# Recognizing a Polar Surface on an FMN Reductase-like Protein

Polar groups give up water when a complex forms, so a binder must offer them suitable partners in return. This site on a bacterial NADPH-dependent FMN reductase-like domain-containing protein poses that problem across an acidic helix, a strand of mixed charge and loops rich in amides.

Target sequence: MGLLLFYFINLHGLNIKIINNIIMRSYNLKEKETYMKNILIISSSPRKTGNSQMLCEQFKAGAEFTGHKLNLIQLVEKKIGFCRACDVCMQNGGICILKDDMYEILEQFKKADVLVLATPVYFYGVSAQMKTFIDRTYPIWQNLGYKEVYYIISAGLGEDIINRSLGDLDGFVEHFQRYEIRGRIYATNVMEAGIVRSLPVLQEAYQMGKSV

Starting antibody Fv: VH: QVQLQQSDAELVKPGASVKISCKASGYELTSHNIHWVKQKPEQGLEWIGYIKISDGRIKYNEKFKGKATLTADKSSSTAYMQLNSLTSEDSAVYFCKMKSPDYWGQGTTLTVSS VL: DIVMTQSQKFMSTSLGNRVSVTCKASQNYMGSRAWFQQKPGQSPKTLIYSLTRRDSGVPDRFTGSGSGTDFTLTINNVQSEDLAEYFCQQYDPLGSTFGGGTKLEIK

This is the structural model for those sequences.
């Protein structure tokens, strides 16, 4: 055993470059396979079949292919009231008094290792559904652990109109004490629902989910 | 290992201005908020403000408005803090930092002496 | 402005003991709670973020706790390398405030 390793090292020194590449590739593959992550996808399109929702579905498929656990939430299908700014949650250990679907969403948010925030652009900003979700995270944000974050943004017009929506999302995520924005997917010039089905961005979303 | 590299210590006269730099070694700062913190002996830490290099968004502690001016150079991934109208009360160690990941610069000692 | 008060400026202890560093915020405000360690001649380092969560590489003998305006850093089984000053922080992206610090001395 020791003699074989000695023989290998002395005879193949010129192939150290190739061996290092193989070792680095094996290390990267092992790292990916070692860690299953909980992924929460917040889809805020008011249209159940909107472009941003389709991109969420592709991201989910890619991440599931890699072996991650997914929870995709379409906010339009949930009963979520507006924050009333009552501050009761600051006095009771982070429990909102509103009895709606946000309770279960917040439990998933606390458990998530990865957060995907998906929104269409409406009036240059995030959707009302996304803003409502963001406001309703107030009870728990002080106690969040590390989050990897991805953005998915769809816009009917060109890329120039995305900046304010990015600002809304960045402002939210910067409240996290430990985070990393790992990727951004922009689908521009997509006015009608379903247009992304024929665009390269569909595959980009799948590949980004697979890279998680 | 990635560290934030700050400019060297400064000895300056009252009434002058000084500009302290902060650059990441081997890491791009353009997407991060760079915070500035003042430390005087026996007075602890004071937060001065932050700048986001990518879009120039700035927030100041009200105590430091007019005293400190935060700027950034996107092309060099460098943040700057200028301190104006210096007095002996400005003598301190000044740190830049990132919140996530948790990186602190080595500190820049400023001495204001007549 | 929110004032962060650490009522004890100095604490003295022996190896292996348990110590608690306390901090009080002047208001119950939206903001994250953190604890920093600064060893002599070094830059500060985060120990605890988000009230209770240890930062990467921080030993489990450091714990954060608290509610409302009161929060505590507890150091169990104090080691010689724990000789440092400890600062609490309330952090929000719109502003940040530090406590005055507590120097821990080891007999």
């Amino acid at each position: 055993m020791g003699l074989l390793l000695f023989y290998f090292i002395n005879l193949h020194g010129l192939n150290i470059k190739i061996i290092n590449n193989i070792i680095m590739r094996s290390y990267n593959l092992k790292e990916k396979e070692t860690y299953m992550k909980n992924i929460l996808i917040i889809s805020s399109s008011p249209r159940k079949t909107g472009n941003s929702q389709m991109l969420c579905e592709q991201f989910k498929a890619g991440a599931e292919f890699t072996g991650h656990k997914l929870n995709l939430i379409q906010l339009v299908e949930k009963k979520i009231g507006f924050c009333r700014a009552c501050d009761v949650c600051m006095q009771n250990g982070g429990i909102c008094i509103l009895k709606d679907d946000m309770y279960e969403i917040l439990e998933q948010f606390k458990k998530a290792d990865v957060l995907v925030l998906a929104t269409p652009v409406y009036f240059y900003g995030v959707s009302a559904q996304m803003k409502t979700f963001i406001d309703r995270t107030y009870p728990i944000w002080q106690n969040l652990g590390y989050k990897e974050v991805y953005y998915i943004i769809s816009a009917g017009l060109g890329e120039d109109i995305i900046n304010r929506s990015l600002g809304d999302l960045d402002g939210f995520v910067e409240h996290f004490q430990r985070y990393e924005i790992r990727g951004r997917i922009y689908a521009t010039n997509v006015m009608e629902a379903g247009i992304v089905r024929s665009l390269p961005v569909l595959q980009e979303a799948y590949q980004m989910g697979k890279s998680v | 290992q990635v560290q934030l590299q700050q400019s060297d210590a400064e000895l300056v006269k009252p009434g002058a201005s000084v500009k302290i730099s902060c650059k990441a070694s081997g890491y791009e700062l353009t997407s991060h908020n760079i915070h500035w913190v003042k430390q005087k002996p026996e007075q602890g830490l004071e937060w001065i403000g932050y700048i986001k290099i990518s879009d120039g968004r700035i927030k100041y502690n009200e105590k430091f408005k007019g005293k400190a001016t935060l700027t950034a150079d996107k092309s060099s991934s460098t943040a700057y803090m200028q301190l104006n109208s210096l007095t002996s009360e400005d003598s301190a160690v000044y740190f830049c930092k990132m919140k996530s990941p948790d990186y602190w610069g080595q500190g820049t000692t400023l001495t204001v002496s007549s | 402005d929110i004032v962060m008060t650490q009522s004890q400026k100095f604490m003295s202890t022996s190896l292996g003991n348990r110590v608690s560093v306390t901090c009080k915020a002047s208001q119950n405000y939206m903001g994250s709670r953190a604890w920093f360690q600064q060893k002599p001649g070094q830059s500060p380092k985060t120990l605890i973020y988000s009230l209770t969560r240890r930062d990467s590489g921080v030993p489990d003998r450091f714990t954060g706790s608290g509610s409302g305006t009161d929060f505590t850093l507890t150091i169990n089984n104090v080691q010689s390398e724990d000789l440092a000053e400890y600062f609490c922080q309330q952090y929000d992206p719109l502003g940040s405030t530090f406590g005055g610090g507590t120097k821990l001395e080891i007999k």

Binder residues carry the prefix HC (heavy chain) or LC (light chain), and unprefixed residues are the target's. Numbering runs sequentially along each chain. All structures and binding outcomes are computed, and none has been tested by experiment.

## 1. HC K99G and LC L51A

HC K99 hydrogen-bonds to the backbone of E174 and F176 and rests against Q177, while LC L51 grazes Q142 and N143. With glycine and alanine in their places, the predicted verdict on binding is roughly steady.

HC G99 loses those bonds, but the backbones of LC M30 and LC S50 gain bonds to Q142 and Q177, which may compensate. The starting design remains the incumbent.

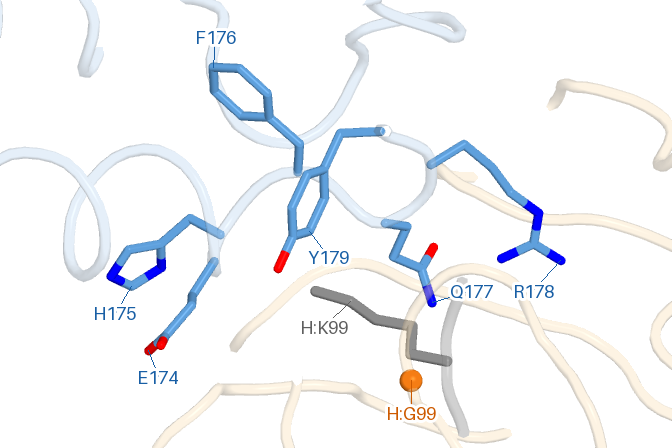
HC K99G beside target residues E174 to Y179, with the old side chain gray, the new residue orange and the target blue. Here and below, any dashes link polar atoms that lie close in one sampled model; some don't hold up in repeat predictions, and the text doesn't count them.

## 2. HC K52Y and LC Y49N

HC K52 forms salt bridges with D170 and E174, and the framework residue LC Y49 lies against Q177 and R178. Changing them to tyrosine and asparagine makes predicted binding far weaker.

No reliable pose emerges, and the mutant is dropped. The lost charge, the lost ring or both could be responsible.

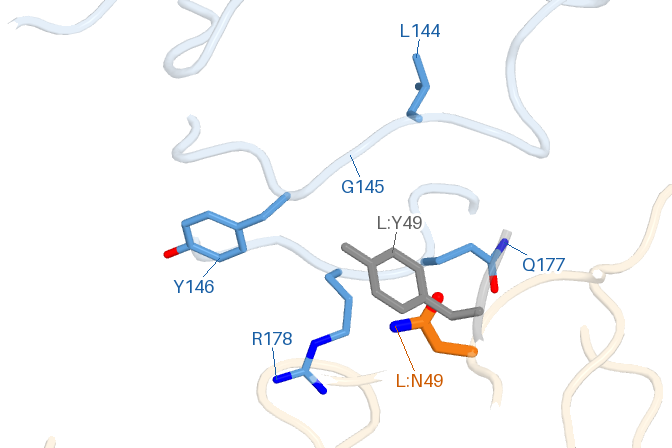
LC Y49N with target residues G145, Y146, Q177 and R178.

## 3. HC N33R and LC S50I

HC N33 scarcely reaches E174, whereas LC S50 touches N143 and hydrogen-bonds to the backbone of Q142 and L144. Once arginine and isoleucine replace them, affinity is expected to be far lower.

The complex cannot be modelled with confidence. Isoleucine lacks serine's hydroxyl and may crowd the loop, though the arginine could also interfere. Neither is kept.

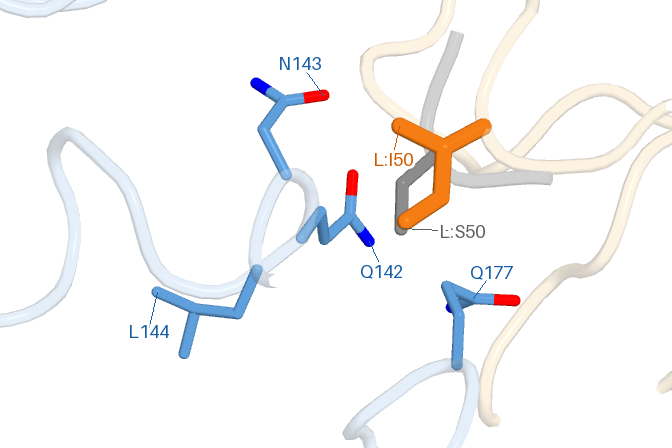
LC S50I with target residues Q142, N143, L144 and Q177.

## 4. HC N33L and LC Y91W

HC N33, at the fringe of E174, now becomes leucine, and LC Y91, which leans on Q177, becomes tryptophan. The pair improves predicted binding.

HC L33 settles against E174, and LC W91 retains the Q177 contact. Even glutamate has methylene groups that a nonpolar neighbor can cover, which may explain the gain, although either mutation could contribute. This mutant becomes the incumbent.

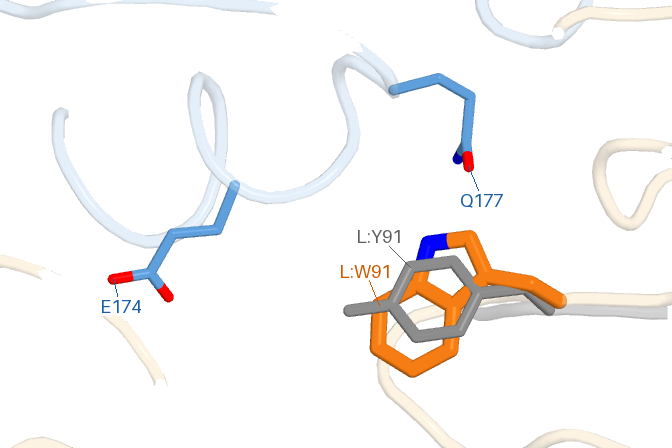
LC Y91W with target residues E174 and Q177.

## 5. HC H32Y, HC S100G and LC D55E

HC H32 has no lasting contact. HC S100 touches R178 and Y179 and bonds to the latter's backbone, while LC D55 pairs with R178. The triple mutant is predicted to bind far more tightly than the incumbent.

HC Y32 lies along Y179 and E180 and hydrogen-bonds to the I181 backbone. HC G100 bonds backbone to backbone with Y179, HC P101 meets E180, and LC E55 preserves the salt bridge. Glycine plausibly lets CDR-H3 approach the strand as tyrosine extends the interface, but their shares cannot be separated. All three mutations carry forward.

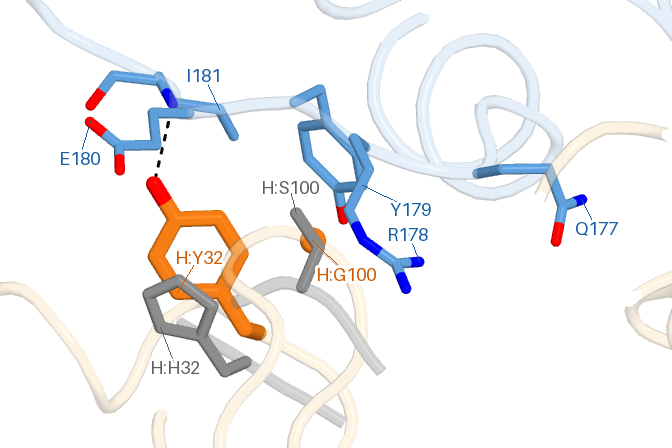
HC S100G and HC H32Y with target residues Q177 to I181.

## 6. HC Y32R and LC P93V

Arginine replaces HC Y32, which spans Y179 to I181, and valine replaces LC P93, which touches H175. Per the model, this probably lowers affinity.

HC R32 engages only Y179, and the bond from HC S31 to R184 disappears. LC V93 adds contacts with W141 and Q142, apparently too little to offset a shorter hold on the strand. The incumbent stays.

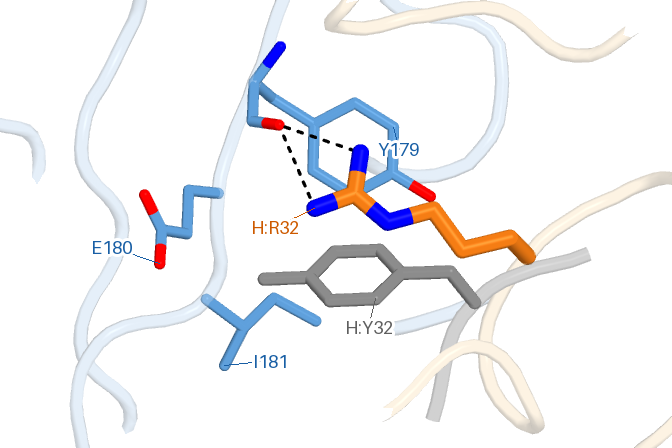
HC Y32R with target residues Y179, E180 and I181.

## 7. HC K52H and LC D92W

HC K52 bridges D170 and E174, while LC D92 only brushes W141. For histidine and tryptophan at these positions, the computed verdict is much worse binding.

LC W92 gains contact with W141, but HC H52 hardly reaches the acids, and HC D55 now sits near the like charge of E174. Histidine, shorter and mostly neutral, probably leaves this patch uncompensated. The mutant is set aside.

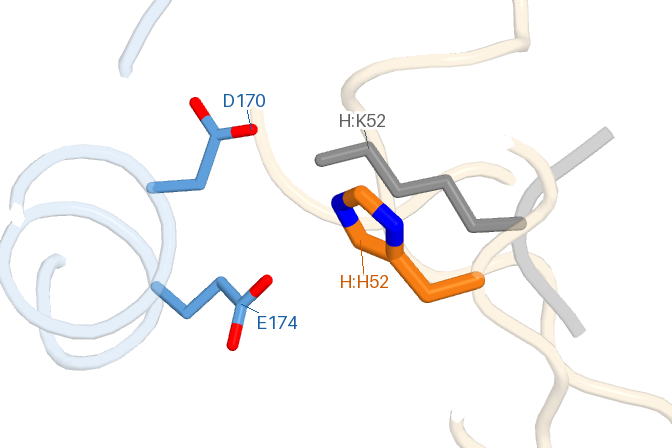
HC K52H with target residues D170 and E174.

## 8. HC P101Q, HC D102G and LC Y49V

HC P101 rests on E180, HC D102 on R178, and LC Y49 on G145, Q177 and R178. Together the substitutions make modelled binding far weaker.

Without a trustworthy pose, the cause is uncertain. Removing proline and adding glycine may loosen CDR-H3, and valine covers less surface than tyrosine. None is retained.

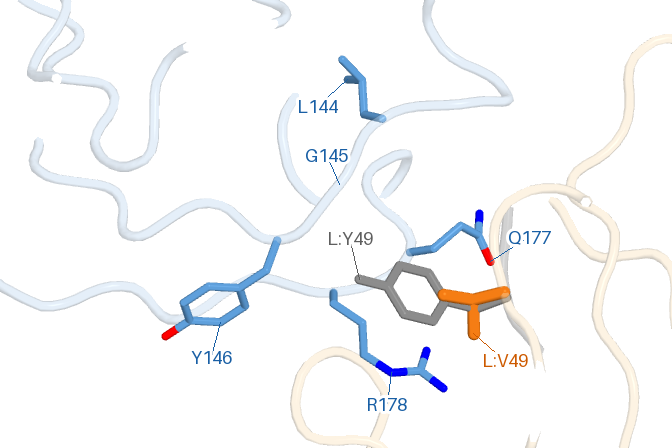
LC Y49V, overlaid on the incumbent's pose, with target residues G145, Y146, Q177 and R178.

## 9. HC P101I and LC S32P

HC P101 contacts E180, and LC S32 touches Q177 while hydrogen-bonding to the Q142 backbone. Once isoleucine and proline occupy these positions, predicted affinity is lower.

The contacts with E180 and Q177 survive, but LC P32 has no donor for Q142, and HC S31 releases R184. Lost hydrogen bonds or altered loop shapes may be the cost. The incumbent stands.

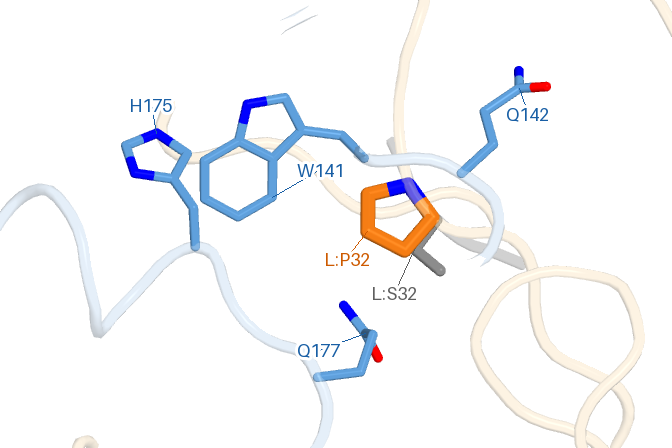
LC S32P with target residues W141, Q142, H175 and Q177.

## 10. HC G100A and LC Y49F

HC G100, bonded to the Y179 backbone, gains a methyl group. LC Y49, against G145, Q177 and R178, loses its hydroxyl. These changes greatly weaken predicted binding.

LC F49 keeps the same neighbors. HC A100 touches R178 and Y179 but forfeits the backbone pairing, and HC P101 leaves E180. Serine also lacked this pairing, suggesting that a side chain here holds the loop off the strand, though the missing hydroxyl may matter too. Both mutations are dropped.

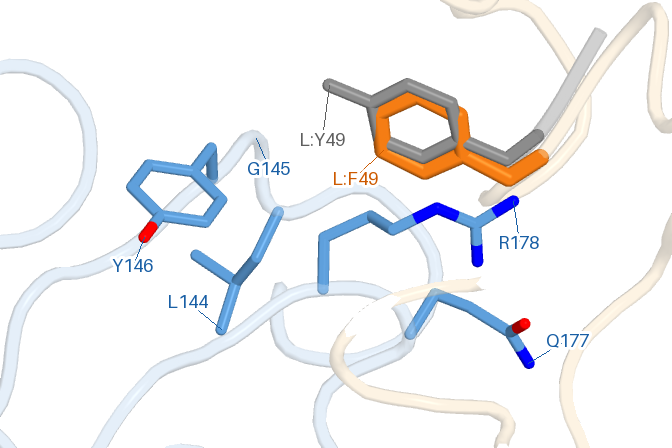
LC Y49F with target residues G145, Y146, Q177 and R178.

## 11. HC D102F and LC R53D

HC D102 abuts R178, and LC R53 lies along L144 and G145 while bonding to the N143 backbone. This mutant is expected to bind less tightly than the incumbent.

HC F102 still meets R178, but LC D53 nearly loses the loop, and LC S32 and LC S50 shed contacts with it. Aspartate may be too short and polar to cover this surface. The incumbent is unchanged.

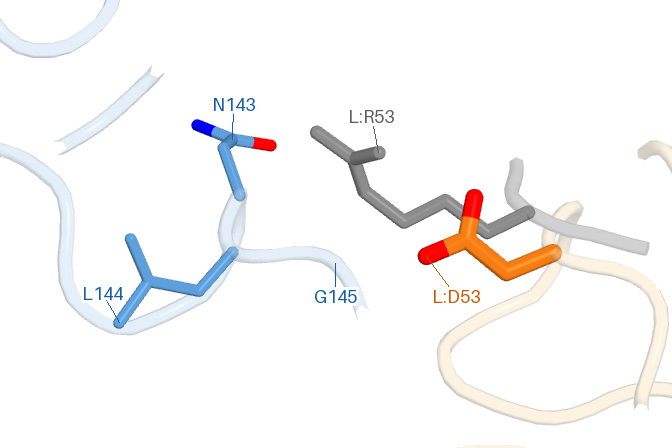
LC R53D with target residues N143, L144 and G145.

## 12. LC R53Y and LC W91E

LC R53, beside N143 to G145, becomes tyrosine. LC W91, by now only skimming W141, E174 and Q177, becomes glutamate. Per the model, the pair probably boosts affinity.

LC Y53 covers L144 and G145 without arginine's hydrogen bond, and LC R33 now bonds to N143. LC E91 hydrogen-bonds to Q177, which loses its bond to HC K99. Coverage of the loop and a new acceptor for the glutamine may both help. This mutant becomes the incumbent.

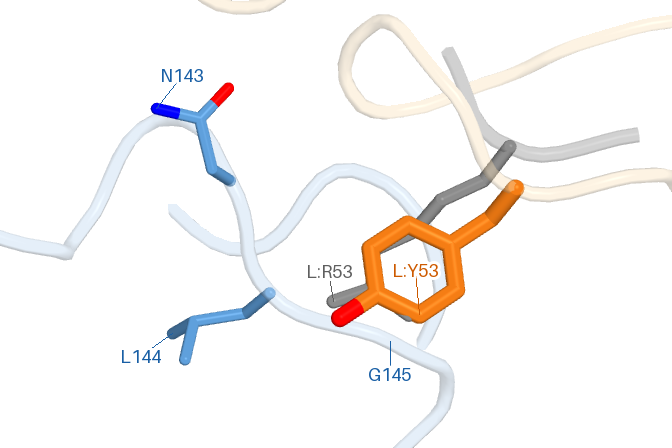
LC R53Y with target residues N143, L144 and G145.

## 13. LC S32E and LC L51Q

LC S32 bonds to the Q142 backbone and touches Q177, while LC L51 grazes N143. With glutamate and glutamine there, the modelled verdict is sharply worsened binding.

LC E32 gains a salt bridge to R178 but loses Q142. LC M30 also releases Q142, and LC R33 releases N143. The new ion pair seemingly cannot repay the disrupted network, and the mutant is dropped.

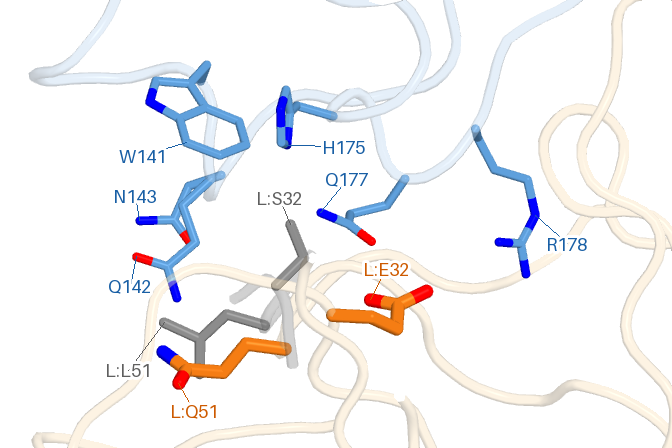
LC S32E and LC L51Q with target residues Q142, N143, Q177 and R178.

## 14. HC S31Q and HC R57D

HC S31 hydrogen-bonds to R184, and HC R57 forms a salt bridge with E174. Substituting glutamine and aspartate makes predicted binding weaker.

HC Q31 preserves its bond, whereas HC D57 makes no stable contact. Charge reversal beside the acidic helix is the likelier cause. The incumbent is kept.

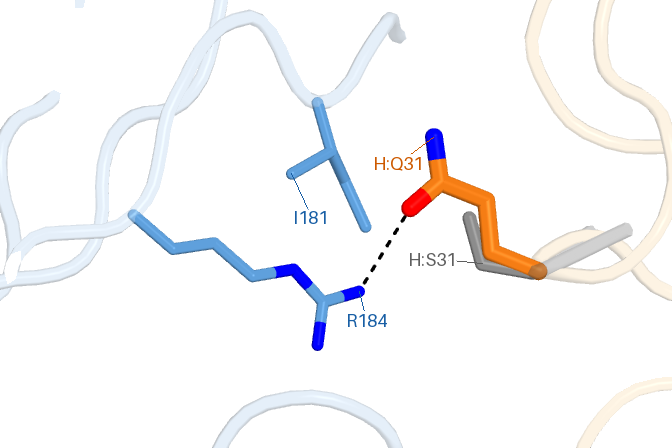
HC S31Q with target residues I181 and R184.

## What the site asks of a binder

The best design carries HC H32Y, HC N33L, HC S100G, LC R53Y, LC D55E and LC Y91E. Its interface is confidently modelled, and its predicted binding is far better than the starting design's.

Final sequence: VH: QVQLQQSDAELVKPGASVKISCKASGYELTSYLIHWVKQKPEQGLEWIGYIKISDGRIKYNEKFKGKATLTADKSSSTAYMQLNSLTSEDSAVYFCKMKGPDYWGQGTTLTVSS VL: DIVMTQSQKFMSTSLGNRVSVTCKASQNYMGSRAWFQQKPGQSPKTLIYSLTYRESGVPDRFTGSGSGTDFTLTINNVQSEDLAEYFCQQEDPLGSTFGGGTKLEIK

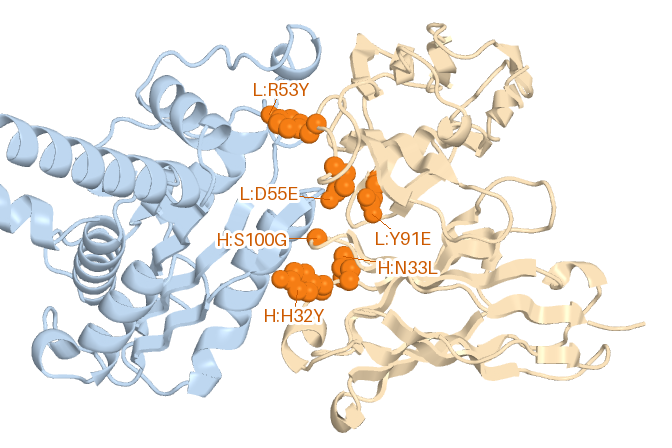
The final complex, with the target pale blue, the binder pale orange and side chains that differ from the start as orange spheres.

Because every mutant combines mutations, preferences at single positions remain inferences. At the helix, the predictions favor long cations, HC K52 and HC R57, facing the D170 and E174 patch, with nonpolar HC L33 alongside. At the strand, they favor aromatic HC Y32, glycine at HC 100 for backbone pairing, proline at HC 101, and an acid at LC 55 opposite R178.

At the loops, they favor small hydrogen-bond donors, LC S32 and LC S50, broad coverage from LC Y49 and LC Y53, and an acceptor for Q177 at LC 91. They disfavor removing the cations, adding a side chain at HC 100, shrinking LC 49 or LC 53, and trading bonds to the target's backbone for extra bulk or an isolated salt bridge.